Designing a minibinder against a bacterial peroxiredoxin

The target is a thioredoxin-dependent peroxiredoxin from Pseudomonadota.

Target sequence: MTQLPNFLVTTVEADTSRHTTAQPQFIQRQINLQDYAKQSDKGLIVYFYPKDNSSGCSVQAQDFSQHLTQLQQLGYQVIGVSRDSVKSHEKFITNKQITFPLVSDTDEQLCQYFGIIAEKKLYGKVSLGVVRSTLIFDNTGKLVYEMRNVRAKGHMDKLLAVLPTL

Starting binder sequence: NYEVEKWTIILIYLERRFKILYKMYDEAKANGADPKIIAFLSNQVDITQEEIDAAKLILEAEMKKDGKYTEDDLWNILEATQ

Structure prediction before any mutation:
């Protein structure tokens, strides 16, 4: 049975407790995702995306932000994962007003753990990258559902349809 | 670097195409357009998203090979598509 890993990950999220300046503030943490899942009523939604600041990734992040309260009412917390740096995530959070934490997986430790790195081909060129995926864990850290190779378009509707059945 | 410039142009084109197609798709759904038109637009959005995902990775790899580019350079390229 696939579990959330025991190793620590680096997260970044907006710090909304400070507003003495116009400049955005951020909270960076080292967290254990199993411990994070235990804080949820039902589970943790971990979604993986290829790269900050692209149209598809922005649509997905905005969908999750807009539906965050609804997902939390269903008992789930949300965390996003990409191989981008903390600095990139800070800009992404600011530009798209992301309201949940993002993992900075620059060494690919989390992505490799779940096996979501694959070849991407276009016009005769090949590169390795993150397969857009959503993994759903219960609050004990066990994987209960997975959606691999998803599209940003329509993903939230599919996610909302499956969550009540878990 | 020629490869970086080429893939930058490709990525900018694909990102702008995605935005246009996605908007057309959303409007077609909202207006109750012909299901065949909605399906066509949906498929074009999906294809374009796959191409973008590949192009970003290829561009990033070419930038790393060159060694003259920073993470901010890729961010700025993507920002220009917004």
């Amino acid at each position: 049975m696939t579990q959330l890993p025991n190793f620590l990950v680096t997260t970044v999220e907006a710090d909304t407790s400070r507003h003495t300046t116009a400049q955005p503030q951020f909270i960076q943490r080292q967290i254990n995702l199993q411990d994070y899942a235990k804080q949820s009523d039902k589970g943790l939604i971990v979604y993986f995306y290829p790269k900050d600041n692209s149209s598809g990734c922005s649509v997905q992040a905005q969908d999750f932000s807009q539906h965050l309260t609804q997902l939390q009412q269903l008992g789930y917390q949300v965390i996003g994962v990409s191989r981008d740096s903390v600095k990139s995530h800070e800009k992404f959070i600011t530009n798209k007003q992301i309201t949940f934490p993002l993992v900075s997986d620059t060494d690919e430790q989390l992505c490799q753990y779940f096996g979501i790195i694959a070849e991407k081909k276009l016009y005769g060129k090949v590169s390795l990258g993150v397969v857009r995926s959503t993994l759903i864990f219960d609050n004990t850290g066990k994987l209960v559902y997975e959606m691999r190779n998803v599209r940003a378009k329509g993903h939230m509707d599919k996610l909302l349809a499956v969550l009540p059945t878990l | 670097n020629y490869e970086v410039e080429k893939w930058t142009i490709i990525l900018i084109y694909l990102e702008r195409r995605f935005k246009i197609l996605y908007k057309m798709y959303d409007e077609a759904k909202a207006n109750g357009a012909d299901p065949k038109i909605i399906a066509f637009l949906s498929n074009q959005v999906d294809i374009t998203q796959e191409e973008i995902d590949a192009a970003k990775l290829i561009l990033e790899a070419e930038m790393k090979k060159d060694g003259k580019y920073t993470e901010d350079d890729l961010w700025n390229i993507l920002e220009a598509t917004q």

All structures and effects described here are predictions from a structural model, plausible but untested by experiment.

What does K19H do in the binder's first helix, where Lys19 has no lasting contact with the target? The edit is predicted to be neutral, so the starting design remains the current lead. His19 does not engage the target either, which probably explains the result, although a few contacts shift elsewhere.

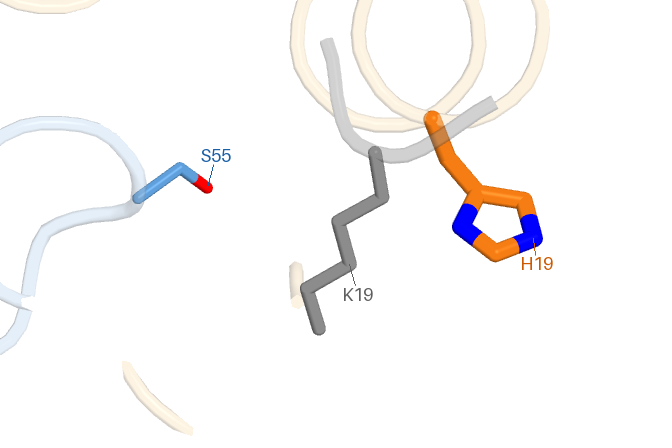
K19H near target Ser55, with the old side chain in gray, the new one in orange and target residues in blue. In every panel, a dashed line is a polar contact in that particular model; the discussion ignores those that don't recur across predictions.

In the third helix, binder Glu71 hydrogen-bonds to target Ser85, so how does E71L fare? The modelled interface deteriorates, and the edit is dropped. Leu71 finds no stable partner, and binder Trp75 loses its backbone hydrogen bond to target Asn53. Leucine's side chain cannot hydrogen-bond, so the mutant likely gives up a polar contact without gaining any packing.

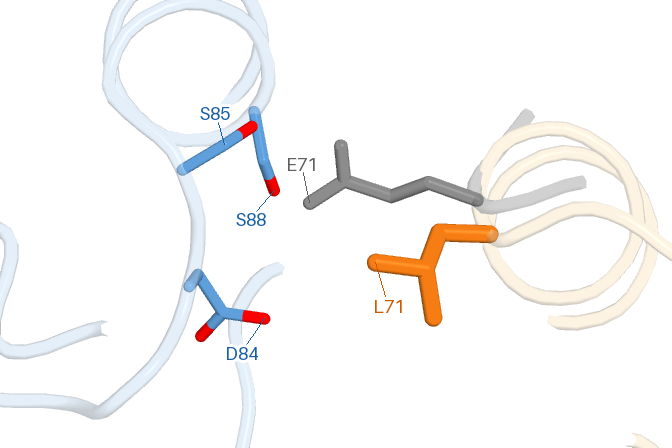
E71L beside target Asp84, Ser85 and Ser88.

Gln49, in the binder's second helix, lies against target Arg151 and Ala152 and hydrogen-bonds to the latter's backbone. What follows from Q49E? This mutant is predicted to bind more tightly and becomes the current lead. Glu49 keeps those contacts, touches target Gly56 and forms salt bridges with target Arg132 and Arg151. Glutamate has nearly the shape of glutamine, so it probably preserves the fit while supplying a charge that complements the arginines.

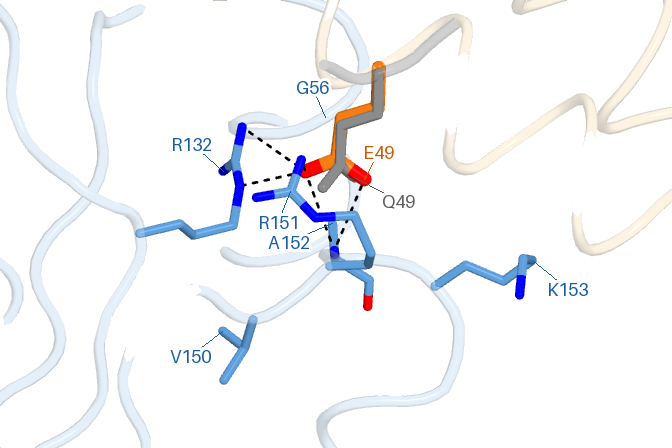
Q49E among target Gly56, Arg132, Arg151 and Ala152.

Binder Trp75, in the third helix, rests against target Asn53, Lys91 and Phe92, with a backbone hydrogen bond to Asn53. How does W75T compare? It matches the current lead in silico and is not kept. Thr75 reaches only Lys91, but binder Asp72, Leu78 and Gln82 pick up contacts with target Lys87, Lys51 and Asn53, respectively, which may offset the missing ring.

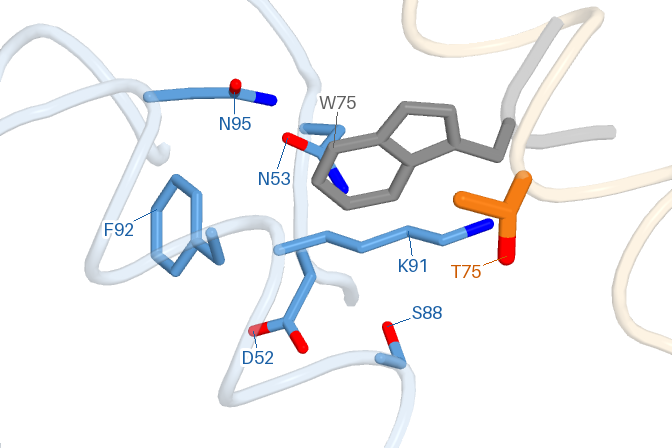
W75T with target Asn53, Lys91, Phe92 and their neighbours.

What happens with K56V, given that Lys56 in the binder's second helix touches target Lys51 and Ser54 and hydrogen-bonds to the serine? The modelled interface improves, and K56V joins Q49E in the current lead. Val56 retains only the contact with Lys51. Among other shifts, binder Leu74 gains packing against that lysine, and binder Glu15 against target Ser55. Removing a positive charge beside Lys51 plausibly relieves enough repulsion to outweigh the lost hydrogen bond.

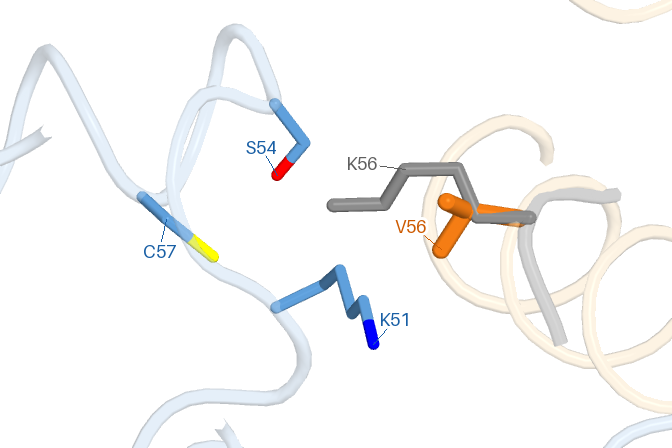
K56V next to target Lys51, Ser54 and Cys57.

Binder Glu79, in the third helix, hydrogen-bonds to target Asn53 and Asn95. What is the effect of E79Q? The mutant is predicted to bind about as tightly as the current lead, which stays in place. Gln79 bonds to the same asparagines, suggesting that these uncharged partners are served as well by an amide as by a carboxylate.

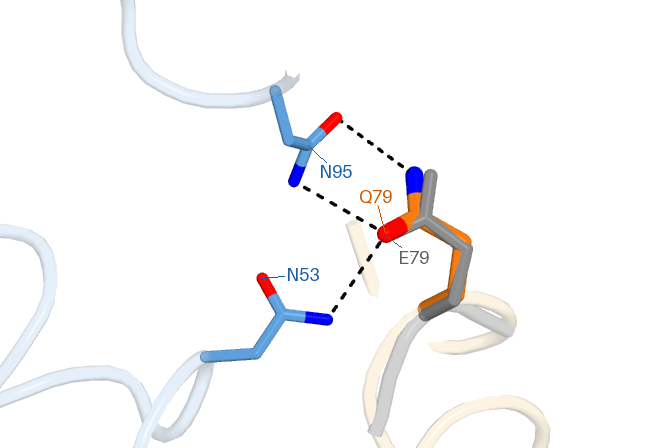
E79Q alongside target Asn53 and Asn95.

In the second helix, binder Leu57 sits against target Lys120 and Gly129 and makes a backbone hydrogen bond to target Ser127. How does L57Y perform? It is predicted to be neutral and is set aside. Tyr57 still meets Lys120 and Gly129, extends to target Pro50, Arg83 and Val130, and hydrogen-bonds to the backbones of Pro50 and Val130. The Ser127 bond disappears, however, and that loss, along with the cost of burying a hydroxyl, may cancel the gains.

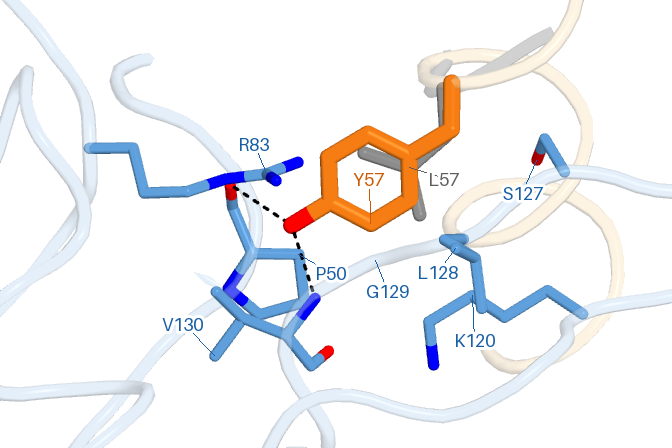
L57Y amid target Pro50, Arg83, Lys120, Ser127, Gly129 and Val130.

What does W75F do where the binder's tryptophan covers target Asn53, Lys91 and Phe92? The modelled interface is about as good as before, and tryptophan stays. Phe75 keeps these partners, adds target Asp52 and makes a backbone hydrogen bond to Asn53. The smaller ring seems to do much the same job.

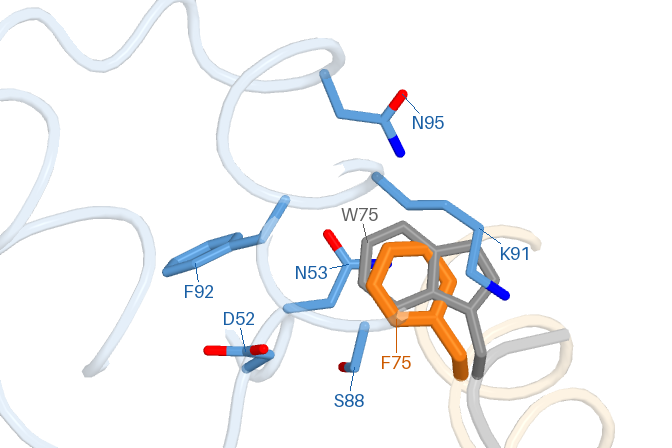
W75F facing target Asp52, Asn53, Lys91 and Phe92.

Leu14, in the binder's first helix, only grazes target Leu122. What comes of L14K? In silico the mutant runs level with the current lead and is not adopted. Lys14 lies against target Tyr123 and hydrogen-bonds to it, while binder Asp53 loses a salt bridge to target Arg151. The gain and the loss may simply balance.

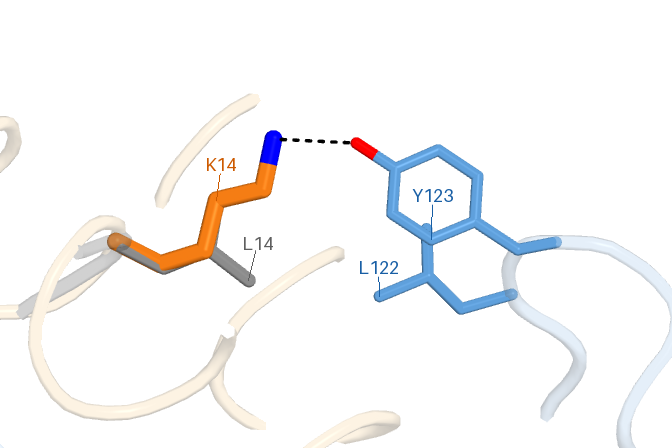
L14K near target Leu122 and Tyr123.

In the current lead, Glu50 of the second helix leans on target Arg151, so what should be expected of E50L? Predicted binding is about the same, and Glu50 is retained. Leu50 leans on the same arginine, suggesting that packing here does not require a charge. Some contacts vanish elsewhere, including the salt bridge from binder Asp53 to Arg151, and the contacts do not explain why this carries no clear penalty.

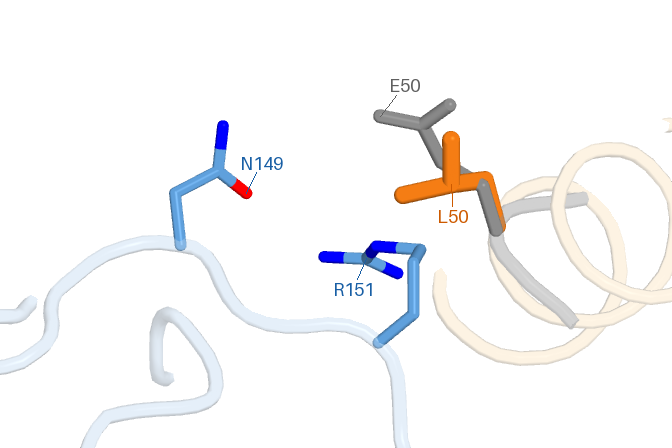
E50L beside target Asn149 and Arg151.

Binder Glu62, in the second helix, forms a salt bridge with target Lys125. How does the design respond to E62K? The charge reversal is predicted to be neutral and is not carried forward. Lys62 now puts a positive charge near Lys125, and binder Glu3 loses its salt bridge to that residue. Binder Lys65, however, is no longer close to Lys125, so these flexible side chains may rearrange to trade one repulsion for another.

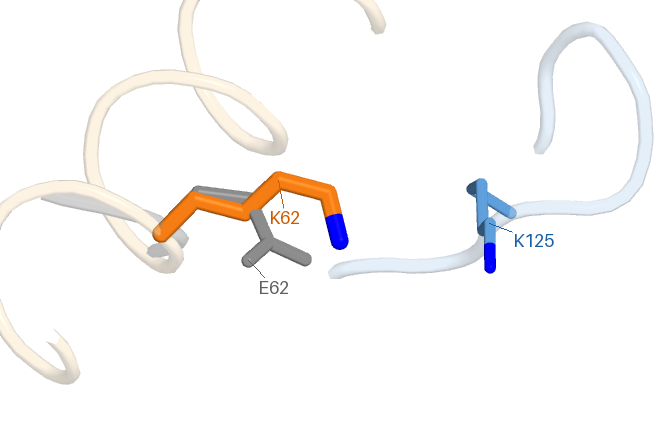
E62K with target Lys125.

What does Y22H change in the first helix, where binder Tyr22 contacts target Val59 and Lys153? The mutant performs on a par with the current lead in silico, so tyrosine remains. His22 loses Val59 and only brushes Lys153, which suggests that the tyrosine's packing contributes little.

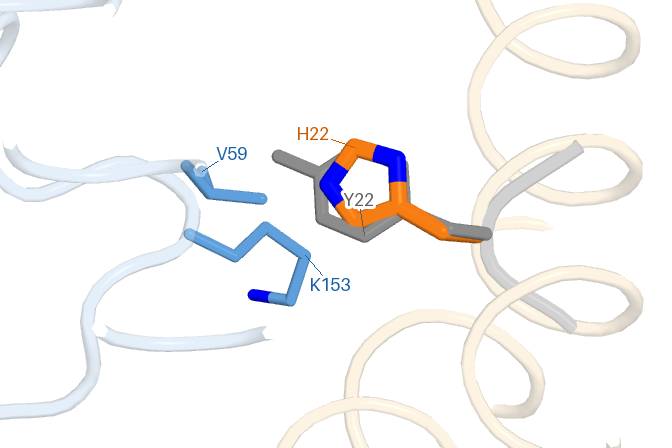
Y22H near target Val59 and Lys153.

How does W75Y affect the site where binder Trp75 meets target Asn53, Lys91 and Phe92? The modelled interface neither improves nor deteriorates, and the edit is left out. Tyr75 touches these residues and target Asp52, and it hydrogen-bonds to target Asn95 and the backbones of Lys91 and Phe92. The new bonds may merely replace ones that these groups would otherwise make with water.

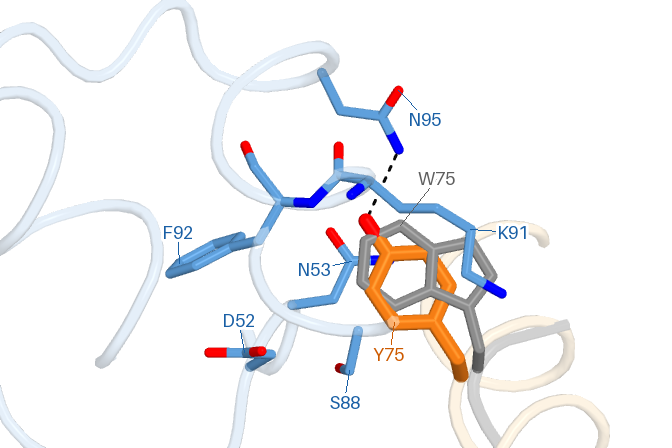
W75Y among target Asp52, Asn53, Lys91, Phe92 and Asn95.

Near the start of the first helix, binder Glu3 makes a salt bridge with target Lys125. What results from E3D? The mutant is predicted to bind about equally well, leaving the current lead as it is. Asp3 has the same charge but a shorter reach, and makes no persistent target contact. The salt bridge is probably dispensable, as pairings between flexible surface residues often are.

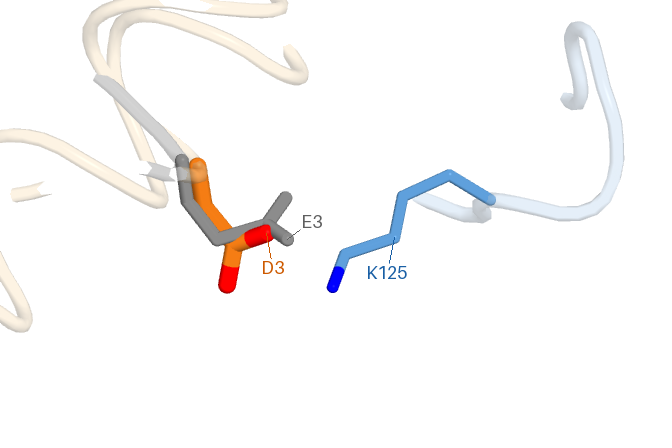
E3D with target Lys125.

What happens when W75L puts an aliphatic side chain in place of binder Trp75, against target Asn53, Lys91 and Phe92? The edit is predicted to be neutral and is not taken up. Leu75 holds Asn53 and Lys91 but misses Phe92, and binder Glu79 loses its hydrogen bond to Asn53. Since threonine, phenylalanine and tyrosine are also tolerated, an aromatic contact with Phe92 appears optional.

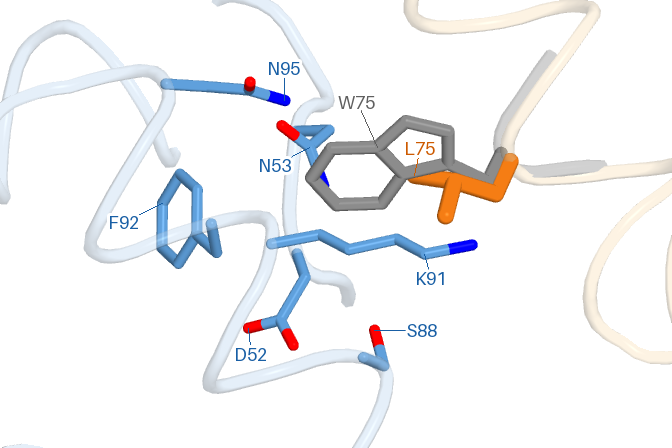
W75L beside target Asn53, Lys91 and Phe92.

The best design overall is Q49E/K56V, which outperforms the starting binder in silico by a large margin and has a confidently predicted interface.

Final binder sequence: NYEVEKWTIILIYLERRFKILYKMYDEAKANGADPKIIAFLSNQVDITEEEIDAAVLILEAEMKKDGKYTEDDLWNILEATQ

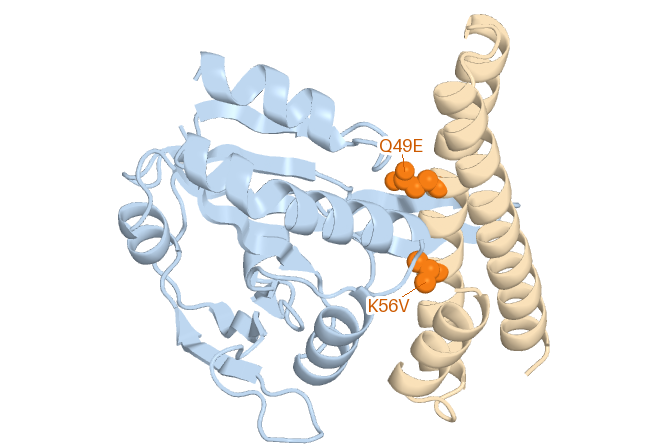
The final complex, with the target in pale blue, the binder in pale orange and the Q49E/K56V side chains as orange spheres.

The predictions favor a binder that complements this target's positive charges, especially along the second helix. Binder position 49 does better with glutamate, which pairs with target Arg132 and Arg151, and position 56 with a small, uncharged valine beside target Lys51. In the third helix, position 71 appears to need a hydrogen-bonding side chain, such as glutamate, for target Ser85.

Around these positions, binder Asp46, Asp53, Glu60 and Asp72 form further salt bridges, binder Glu15 bonds to target Ser55, and binder Trp7 covers target Leu122 and Tyr123, though no mutant tests their importance directly. Binder positions 3, 14, 19, 22, 50, 57, 62, 75 and 79 accept the substitutions tried without predicted benefit, so neither every charge pair nor every added contact matters. What the predictions advise against is a positive side chain next to target Lys51, or a nonpolar one in place of the hydrogen bond to target Ser85.